The target is an HTH hxlR-type domain-containing protein from Pseudomonadota.

Target sequence: MKEVGKSARGSSTGKPIMVLFDVLGERWSLRILWELSQTRLNFRGLQEKCGNISPTVLNKRLKQFRALNFIDHNSEGYGYTEFGKQLSCHLLALESWANQWAKNQAEGQND

Starting antibody Fv, with the heavy chain (HC) and light chain (LC) each numbered sequentially: VH: QITLKESGPTLVKPTQTLTLTCTVSGFSLTLASVHWIRQPPGKALEWLGVIYPAGPTSYNAAFMSRLTITKDNSKNQVVLTMNNMDPVDTATYYCARTKLFSLEFDYWGQGTLVTVSS VL: DIQMTQSPSSLSASVGDRVTITCKASQDILDWLAWYQQKPGKAPKLLIYDATKRYTGVPDRFSGSGYGTDFTFTISSLQPEDIATYFCQQYTIQPWTFGQGTKLEIK

This is the structural model for those sequences.
Amino acid sequence: MKEVGKSARGSSTGKPIMVLFDVLGERWSLRILWELSQTRLNFRGLQEKCGNISPTVLNKRLKQFRALNFIDHNSEGYGYTEFGKQLSCHLLALESWANQWAKNQAEGQND
Amino acid sequence: QITLKESGPTLVKPTQTLTLTCTVSGFSLTLASVHWIRQPPGKALEWLGVIYPAGPTSYNAAFMSRLTITKDNSKNQVVLTMNNMDPVDTATYYCARTKLFSLEFDYWGQGTLVTVSS
Amino acid sequence: DIQMTQSPSSLSASVGDRVTITCKASQDILDWLAWYQQKPGKAPKLLIYDATKRYTGVPDRFSGSGYGTDFTFTISSLQPEDIATYFCQQYTIQPWTFGQGTKLEIK
């Protein structure tokens, strides 16, 4: 299996969290998923939002996310599936947590 | 060696529930999706649905009111349940897989013909 | 649902001939298209995926091209063992849909 050696060790044992870490840890993965949390985007729209991502890398990431049922593709482009919206909610919760983390650090240093 | 094999009844009466089992070998159901696809005699293949490695399913809207796909990872089995069978559901039923990060069907079962008649 | 229209529905050709089969999608499917070969009484076999990529072990005489709505499958030099039905399939928008098939025979 050509991707087992590139995946987290859990992907060879089938542990879902290790598959998720392997996917999310690839370059551009979290950025693409973040952009799609805002609105559905076609391929060109994702390229514009992500800046200098290559078409080959973007295609590969999108294929991976679709194969895992995080996102789908329809006439309006790529977007979260109902299952993937659960992941999107966790990412938004992490963003909220990160903002509070940054605010706490700024307050501890500035006041 | 990767294999998929469909098993179950070959004859079902109208209104009955069809249950087909896809038994897989040579790969883990936690590293692949398994799909059900059927081919009515003389017609194009029809995609029925998928069960993903993590367990979610997606169904063709035309069938989703009477279709359930489940799996048991430890038994290497994927089960199709289709309620309220009708003669138009007569078809060869296939299971097929996609690799963890792929969408194309790289392996198919041999298929099983299911006839729905009185 | 995306309709996949194959042509021709049947084709008769001689050994050594170049064979071309087309598949047209009712809307843009990018390059998310596969070609399968199915012999009578046998399971389908994957030949081409992502419109242009040959699956492992598939002979060089098989190729695919296209993007968007118009796709072509080519056998550069027909062999006797290539007698089969060939299908296209899109995996851009669920439900996944298949062409009606092209039955290929040797003259």
């Amino acid at each position: 299996m050509k991707e087992v050696g590139k995946s987290a060790r859990g992907s060879s044992t089938g542990k879902p969290i290790m598959v998720l870490f392997d996917v999310l840890g690839e370059r551009w993965s979290l950025r693409i998923l973040w952009e799609l949390s805002q609105t559905r985007l076609n391929f060109r729209g994702l390229q514009e939002k992500c800046g200098n991502i290559s078409p080959t890398v973007l295609n590969k990431r999108l294929k991976q996310f679709r194969a895992l049922n995080f996102i789908d593709h329809n006439s309006e482009g790529y977007g979260y599936t109902e299952f993937g919206k659960q992941l999107s909610c966790h990412l938004l919760a992490l963003e909220s947590w990160a903002n509070q983390w940054a605010k706490n650090q700024a307050e501890g240093q500035n006041d | 060696q990767i294999t998929l094999k469909e098993s179950g009844p070959t004859l079902v009466k109208p209104t009955q529930t069809l249950t087909l089992t896809c038994t897989v070998s040579g790969f883990s159901l936690t590293l692949a999706s398994v799909h059900w696809i059927r081919q009515p005699p003389g017609k194009a293949l029809e995609w029925l649905g998928v069960i993903y490695p993590a367990g979610p399913t997606s169904y063709n809207a035309a069938f989703m009111s009477r279709l359930t796909i489940t799996k048991d990872n430890s038994k290497n089995q994927v089960v199709l349940t289709m309620n309220n069978m009708d003669p138009v559901d007569t078809a060869t039923y296939y299971c097929a897989r996609t690799k963890l990060f792929s969408l194309e069907f790289d392996y198919w079962g041999q298929g099983t013909l299911v006839t729905v008649s009185s | 649902d995306i309709q996949m229209t194959q042509s021709p529905s049947s084709l008769s050709a001689s050994v050594g001939d170049r064979v071309t089969i087309t598949c047209k999608a009712s809307q843009d499917i990018l390059d998310w298209l596969a070609w399968y070969q199915q012999k009578p009484g046998k399971a389908p076999k994957l030949l081409i995926y992502d419109a242009t990529k040959r699956y492992t072990g598939v002979p060089d005489r098989f190729s695919g091209s296209g993007y968007g709505t118009d796709f072509t499958f080519t056998i550069s030099s027909l062999q006797p063992e290539d007698i089969a039905t060939y299908f296209c399939q899109q995996y851009t928008i669920q439900p996944w849909t298949f062409g009606q098939g092209t039955k290929l025979e040797i003259k």

All structures here are computed, and every binding outcome is judged from those models rather than measured.

Step 1 makes two changes, HC P56Q/F101L, which together are predicted to stabilize the complex. In CDR-H2, glutamine rests against target F83 as the proline did. In CDR-H3, leucine takes over the phenylalanine's contacts with target V23, Q64 and L68. Elsewhere, LC W32 gains packing against target Y78, and LC D50 against target K63. A smaller hydrophobic side chain may settle more easily against these helical residues, but neither change is tested alone, so neither can take the credit. Both enter the baseline, the best design so far, on which the next step builds.

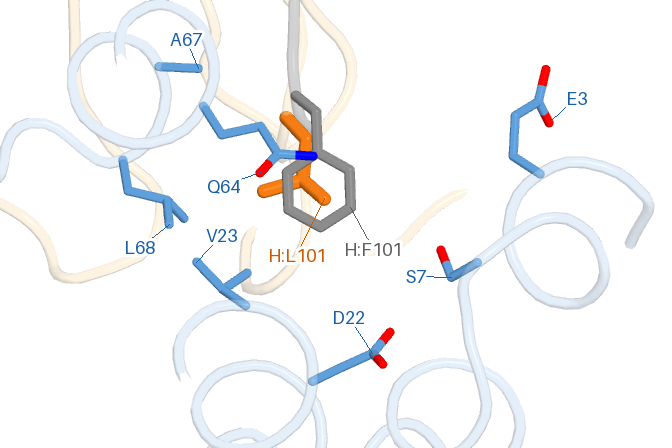
HC F101L near target V23, Q64 and L68, with the old side chain in gray, the new one in orange and target residues in blue. The close-ups each come from a single predicted structure, whose polar contacts are dashed; the text counts only contacts that most of the models share.

Step 2 tries HC L101I, and predicted binding is much weaker. Leucine lies against target V23, Q64 and L68, whereas the isoleucine variant cannot be placed on the target with confidence. The two side chains are the same size, so shape is the likely issue: isoleucine branches right beside the backbone, which neither leucine nor phenylalanine does. Without a reliable structure, that explanation remains tentative. The baseline keeps HC L101.

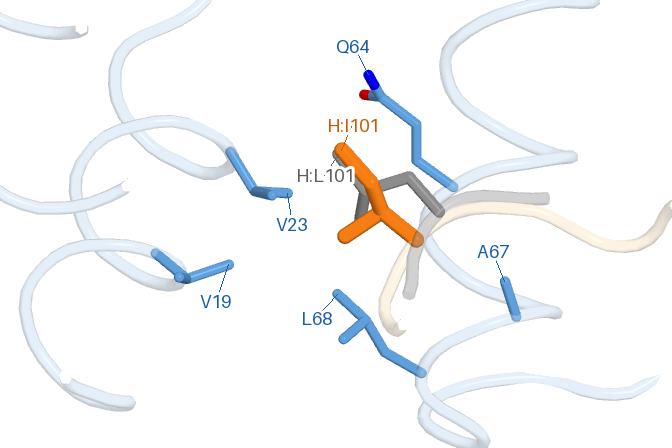
HC L101I with target V19, V23, Q64 and L68.

In step 3, LC W32I leaves the modelled interaction about the same. The tryptophan in CDR-L1 hydrogen-bonds to target N59 and spreads across target N59, L62, K63, R66 and Y78. Isoleucine retains only the packing against target K63. Giving up so much contact at no clear cost suggests that the large ring contributes little on balance. The change is not carried forward.

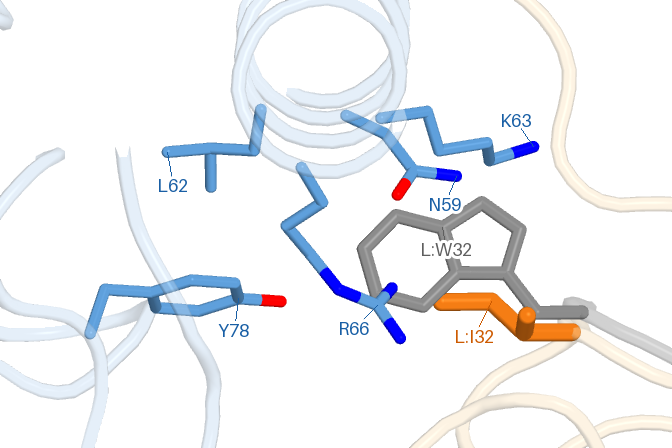
LC W32I with target N59, L62, K63, R66 and Y78.

Step 4 puts LC W32N at the same position, and the modelled interaction gets much stronger. Asparagine replaces the ring's broad contacts with a hydrogen bond to target R66. Around it, LC D31 gains a salt bridge to target K63 and LC T92 a hydrogen bond to target H73, while HC E104 loses its salt bridge to target K63. Since isoleucine brought no gain, removing bulk seems insufficient by itself. A small polar amide probably suits this positively charged patch better than either hydrophobic residue. LC N32 joins the baseline.

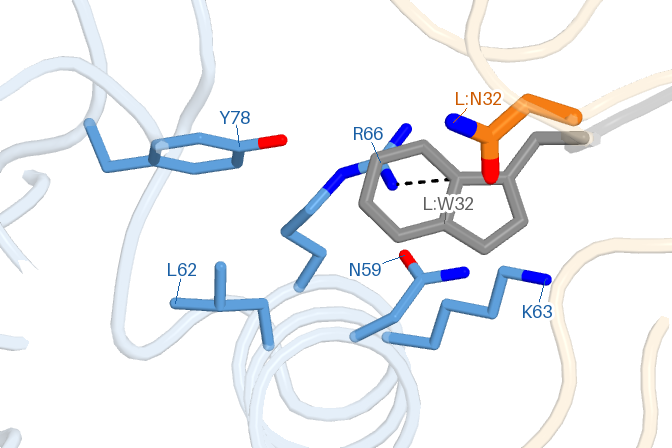
LC W32N beside target N59, K63, R66 and Y78.

Step 5 combines HC L103D/LC D31S, a pair predicted to destabilize the complex greatly. HC L103 lies along target K63, R66 and A67; aspartate keeps only the packing on the lysine and forms a salt bridge with the arginine. LC S31 still hydrogen-bonds to target N59 but cannot preserve the salt bridge to target K63. LC L30 and LC N32 pick up contacts with target N59, yet LC N32 and the backbone of LC T92 lose their hydrogen bonds to target R66, and LC D50 stops packing against target K63. The new charge pair apparently cannot repay these losses, though the blame cannot be divided between the changes. Both are dropped.

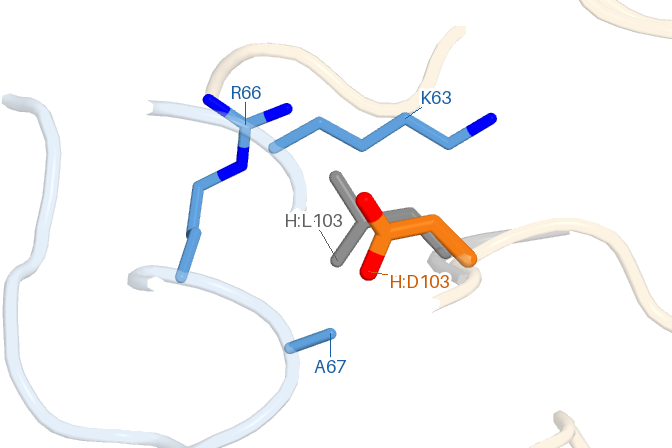
HC L103D with target K63, R66 and A67.

With LC I93R in step 6, predicted binding is essentially unchanged. Like the isoleucine, arginine at this CDR-L3 position lies against target H73 and N74, and it adds hydrogen bonds to target H73 and the backbone of target N74. Its neighbour LC T92, however, loses its own hydrogen bonds to target H73. The new bonds may simply replace the old ones, and the baseline retains LC I93.

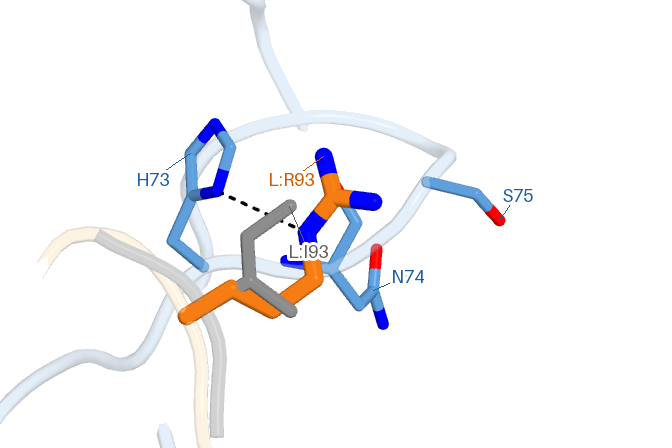
LC I93R alongside target H73, N74 and S75.

Step 7 introduces LC T92D, and predicted binding is stronger. Threonine and aspartate make the same contacts: backbone hydrogen bonds to target R66 and H73, and further hydrogen bonding to that histidine. The contacts therefore do not explain the gain. One possibility is that a negative charge near target R66 helps through longer-range attraction. LC D92 becomes part of the baseline.

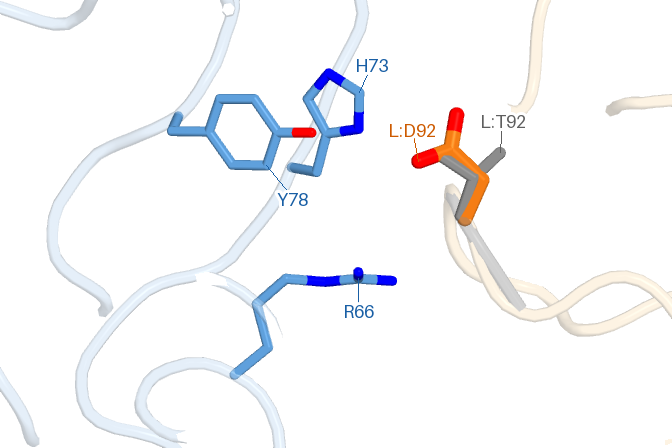
LC T92D with target R66, H73 and Y78.

Step 8, HC Q56Y, is predicted to leave the stability of the complex about where it is. Tyrosine keeps the glutamine's contact with target F83, extends to target E82 and hydrogen-bonds to target Q86. Meanwhile HC L101 gains contact with target K2 and loses it with target Q64. The longer reach brings no evident net benefit, so HC Q56 stays.

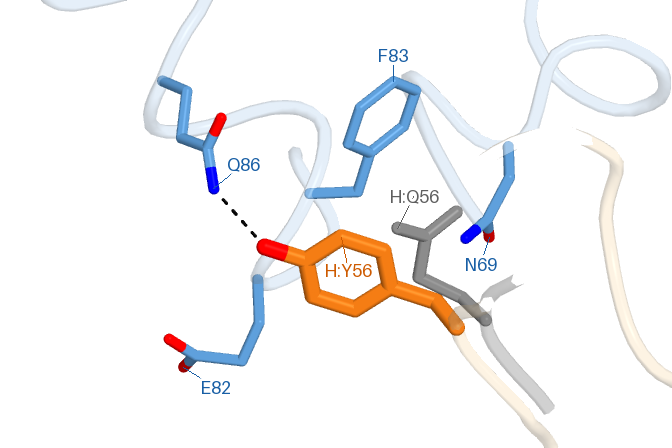
HC Q56Y near target E82, F83 and Q86.

In step 9, the changes are LC L30D/N32L, and the modelled interaction gets much weaker. LC L30 rests on target F43, whereas aspartate there only grazes target Y78. LC N32 hydrogen-bonds to target K63 and R66 in the current baseline; leucine, whose side chain cannot form such bonds, merely leans on the lysine. LC D92 gains a salt bridge to target R66, which evidently does not compensate. The result fits the earlier preference for a small polar residue at LC position 32, but losing the hydrophobic contact at LC position 30 may matter too. Neither change is kept.

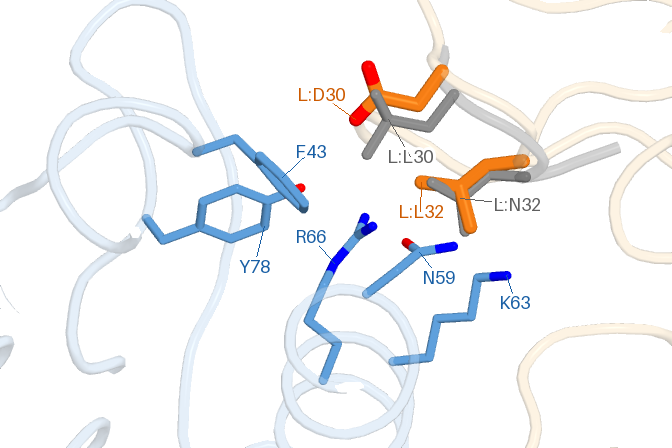
LC L30D/N32L with target F43, K63, R66 and Y78.

Step 10 tests HC L31I, with no appreciable effect on predicted binding. This CDR-H1 leucine touched target G14 in the starting design, but it has no consistent partner in the current baseline, and isoleucine finds none either. Side-chain shape presumably matters little when there is no surface to match. The baseline is unchanged.

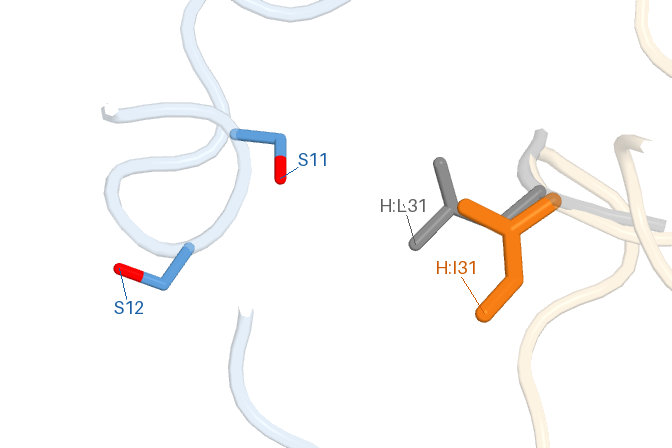
HC L31I with target S11 and S12.

Step 11 removes that side chain with HC L31G, and the modelled interaction again holds level. Glycine, like leucine, makes no lasting contact with the target. That leucine, isoleucine and glycine all fare alike suggests that this position carries little of the interface. HC L31 remains.

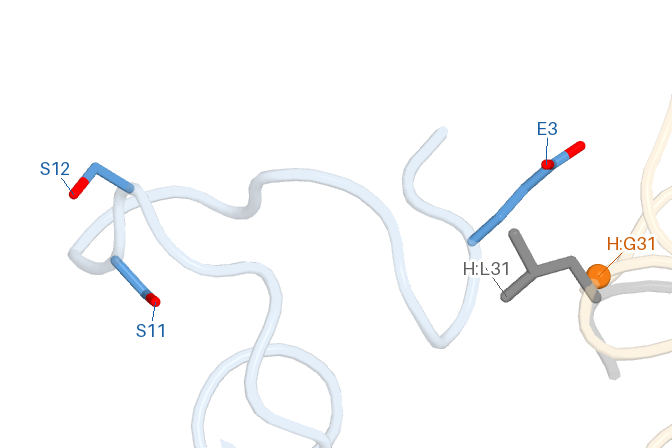
HC L31G with target E3, S11 and S12.

Step 12 pairs LC L30M/I93T and is predicted neither to stabilize nor to destabilize the complex noticeably. Methionine preserves the leucine's contact with target F43 and also reaches target N59. Threonine exchanges the isoleucine's packing on target H73 and N74 for a hydrogen bond to the histidine, and HC L101 loses touch with target V23. Each change may be neutral, or their effects may cancel. The baseline takes neither.

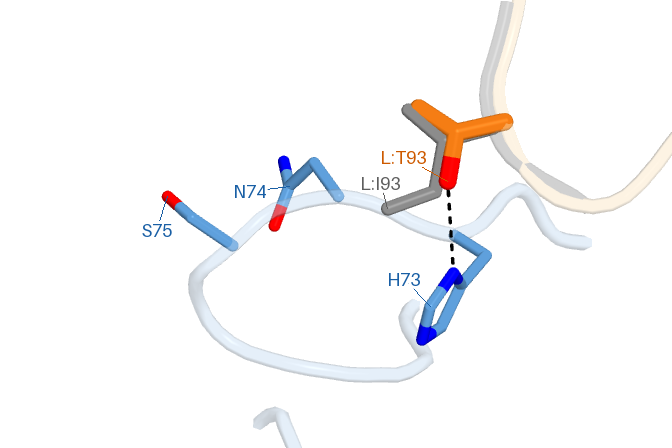
LC I93T beside target H73, N74 and S75.

After HC S102T in step 13, predicted binding stays much as it was. The serine sits between CDR-H3 leucines that lie against the target, yet it only brushes target A67 itself, and threonine does the same. The extra methyl group appears to find nothing useful to cover, and the change is set aside.

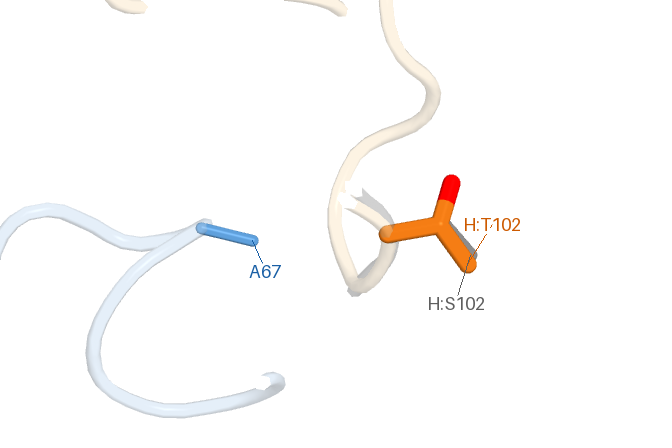
HC S102T near target A67.

Step 14 makes HC L100F, and the modelled interaction is about as strong as before. Leucine contacts target L68, and phenylalanine reaches both that residue and target V19. This hydrophobic patch seems to have room for a ring without rewarding it. The baseline continues with HC L100.

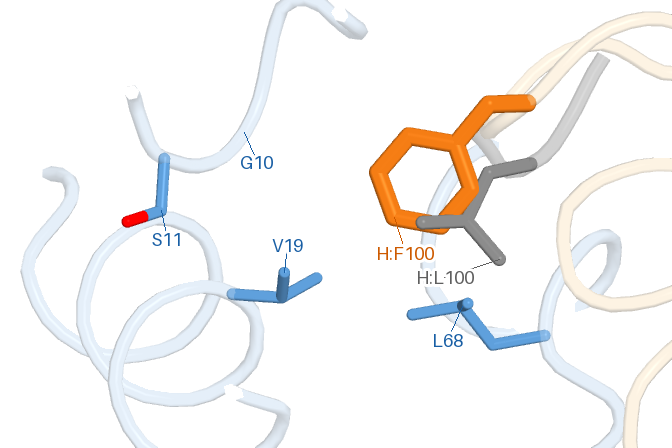
HC L100F with target V19 and L68.

In step 15, HC A54V makes little difference to predicted binding. Alanine in CDR-H2 sits against target F83, while the larger valine holds no consistent contact with the target. The alanine's contact is therefore probably a minor one. Valine is not adopted.

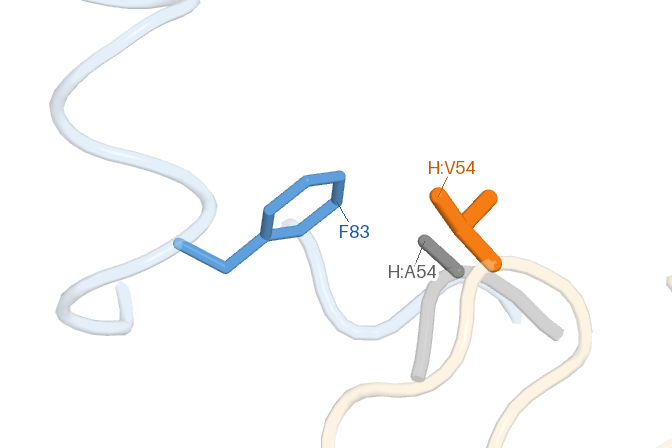
HC A54V near target F83.

Step 16 tries HC S102L, and the predicted stability of the complex is about the same. Despite its size, leucine only skims target A67, as serine and threonine do. Such indifference to size and polarity suggests that this side chain lies largely outside the contact surface. HC L101 loses its contact with target Q64 at no clear overall cost. The baseline keeps HC S102.

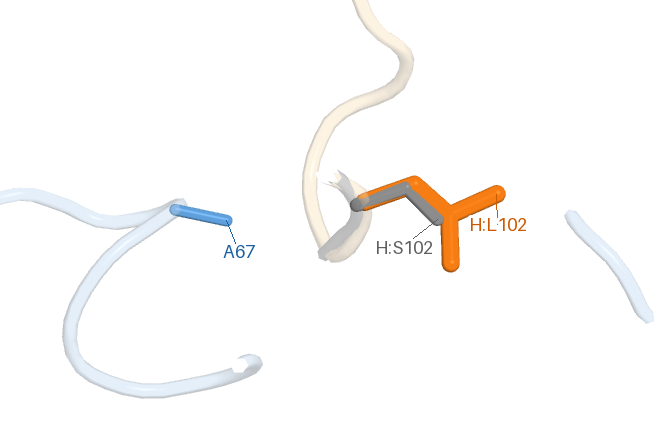
HC S102L near target A67.

The best design overall is the baseline set in step 7, which carries HC P56Q/F101L and LC W32N/T92D. Its predicted binding is much stronger than that of the starting design, and its interface is modelled with confidence.

Its sequence is: VH: QITLKESGPTLVKPTQTLTLTCTVSGFSLTLASVHWIRQPPGKALEWLGVIYPAGQTSYNAAFMSRLTITKDNSKNQVVLTMNNMDPVDTATYYCARTKLLSLEFDYWGQGTLVTVSS VL: DIQMTQSPSSLSASVGDRVTITCKASQDILDNLAWYQQKPGKAPKLLIYDATKRYTGVPDRFSGSGYGTDFTFTISSLQPEDIATYFCQQYDIQPWTFGQGTKLEIK

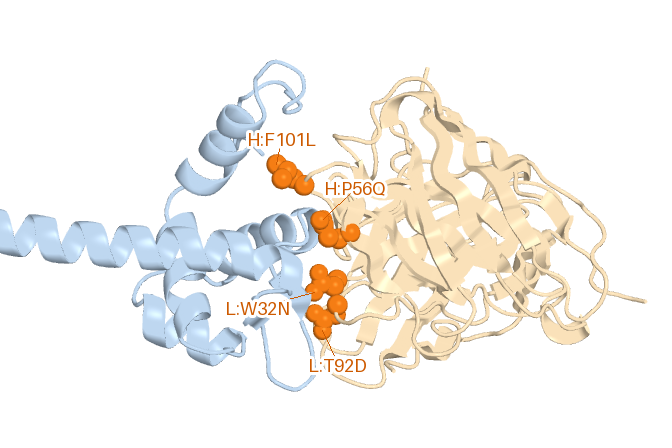
The whole final complex, with the target in pale blue, the binder in pale orange and the side chains that differ from the start as orange spheres.

Against this target, the predictions favor a hydrophobic CDR-H3 beside a polar, acidic light-chain surface. HC L100 and HC L101 together cover target V23, Q64 and L68, and HC L103 lies along target K63, R66 and A67. Leucine is the best-supported choice at HC position 101, while HC position 100 accepts leucine or phenylalanine. Around target K63 and R66, the models favor a small hydrogen-bonding residue, LC N32, with LC D31 and LC D50 forming salt bridges to the lysine. The backbones of LC Y91 and LC D92 hold target R66, and aspartate is preferred to threonine at LC position 92, where it also bonds to target H73.

Further out, LC L30 covers target F43, LC I93 meets target H73 and N74, and HC Y52, HC A54 and HC Q56 lie over target N69 and F83. Larger side chains or added hydrogen bonds at these edges bring no predicted gain over the baseline, and HC positions 31 and 102 tolerate every replacement tried.

The predictions argue against isoleucine at HC position 101 and against bulky hydrophobic residues at LC position 32. With less certainty, because these changes came in pairs, they also discourage putting aspartate in place of HC L103 or LC L30, or removing the charge of LC D31. Throughout, they favor matching each side chain's shape and polarity to its patch of the target over simply adding contacts.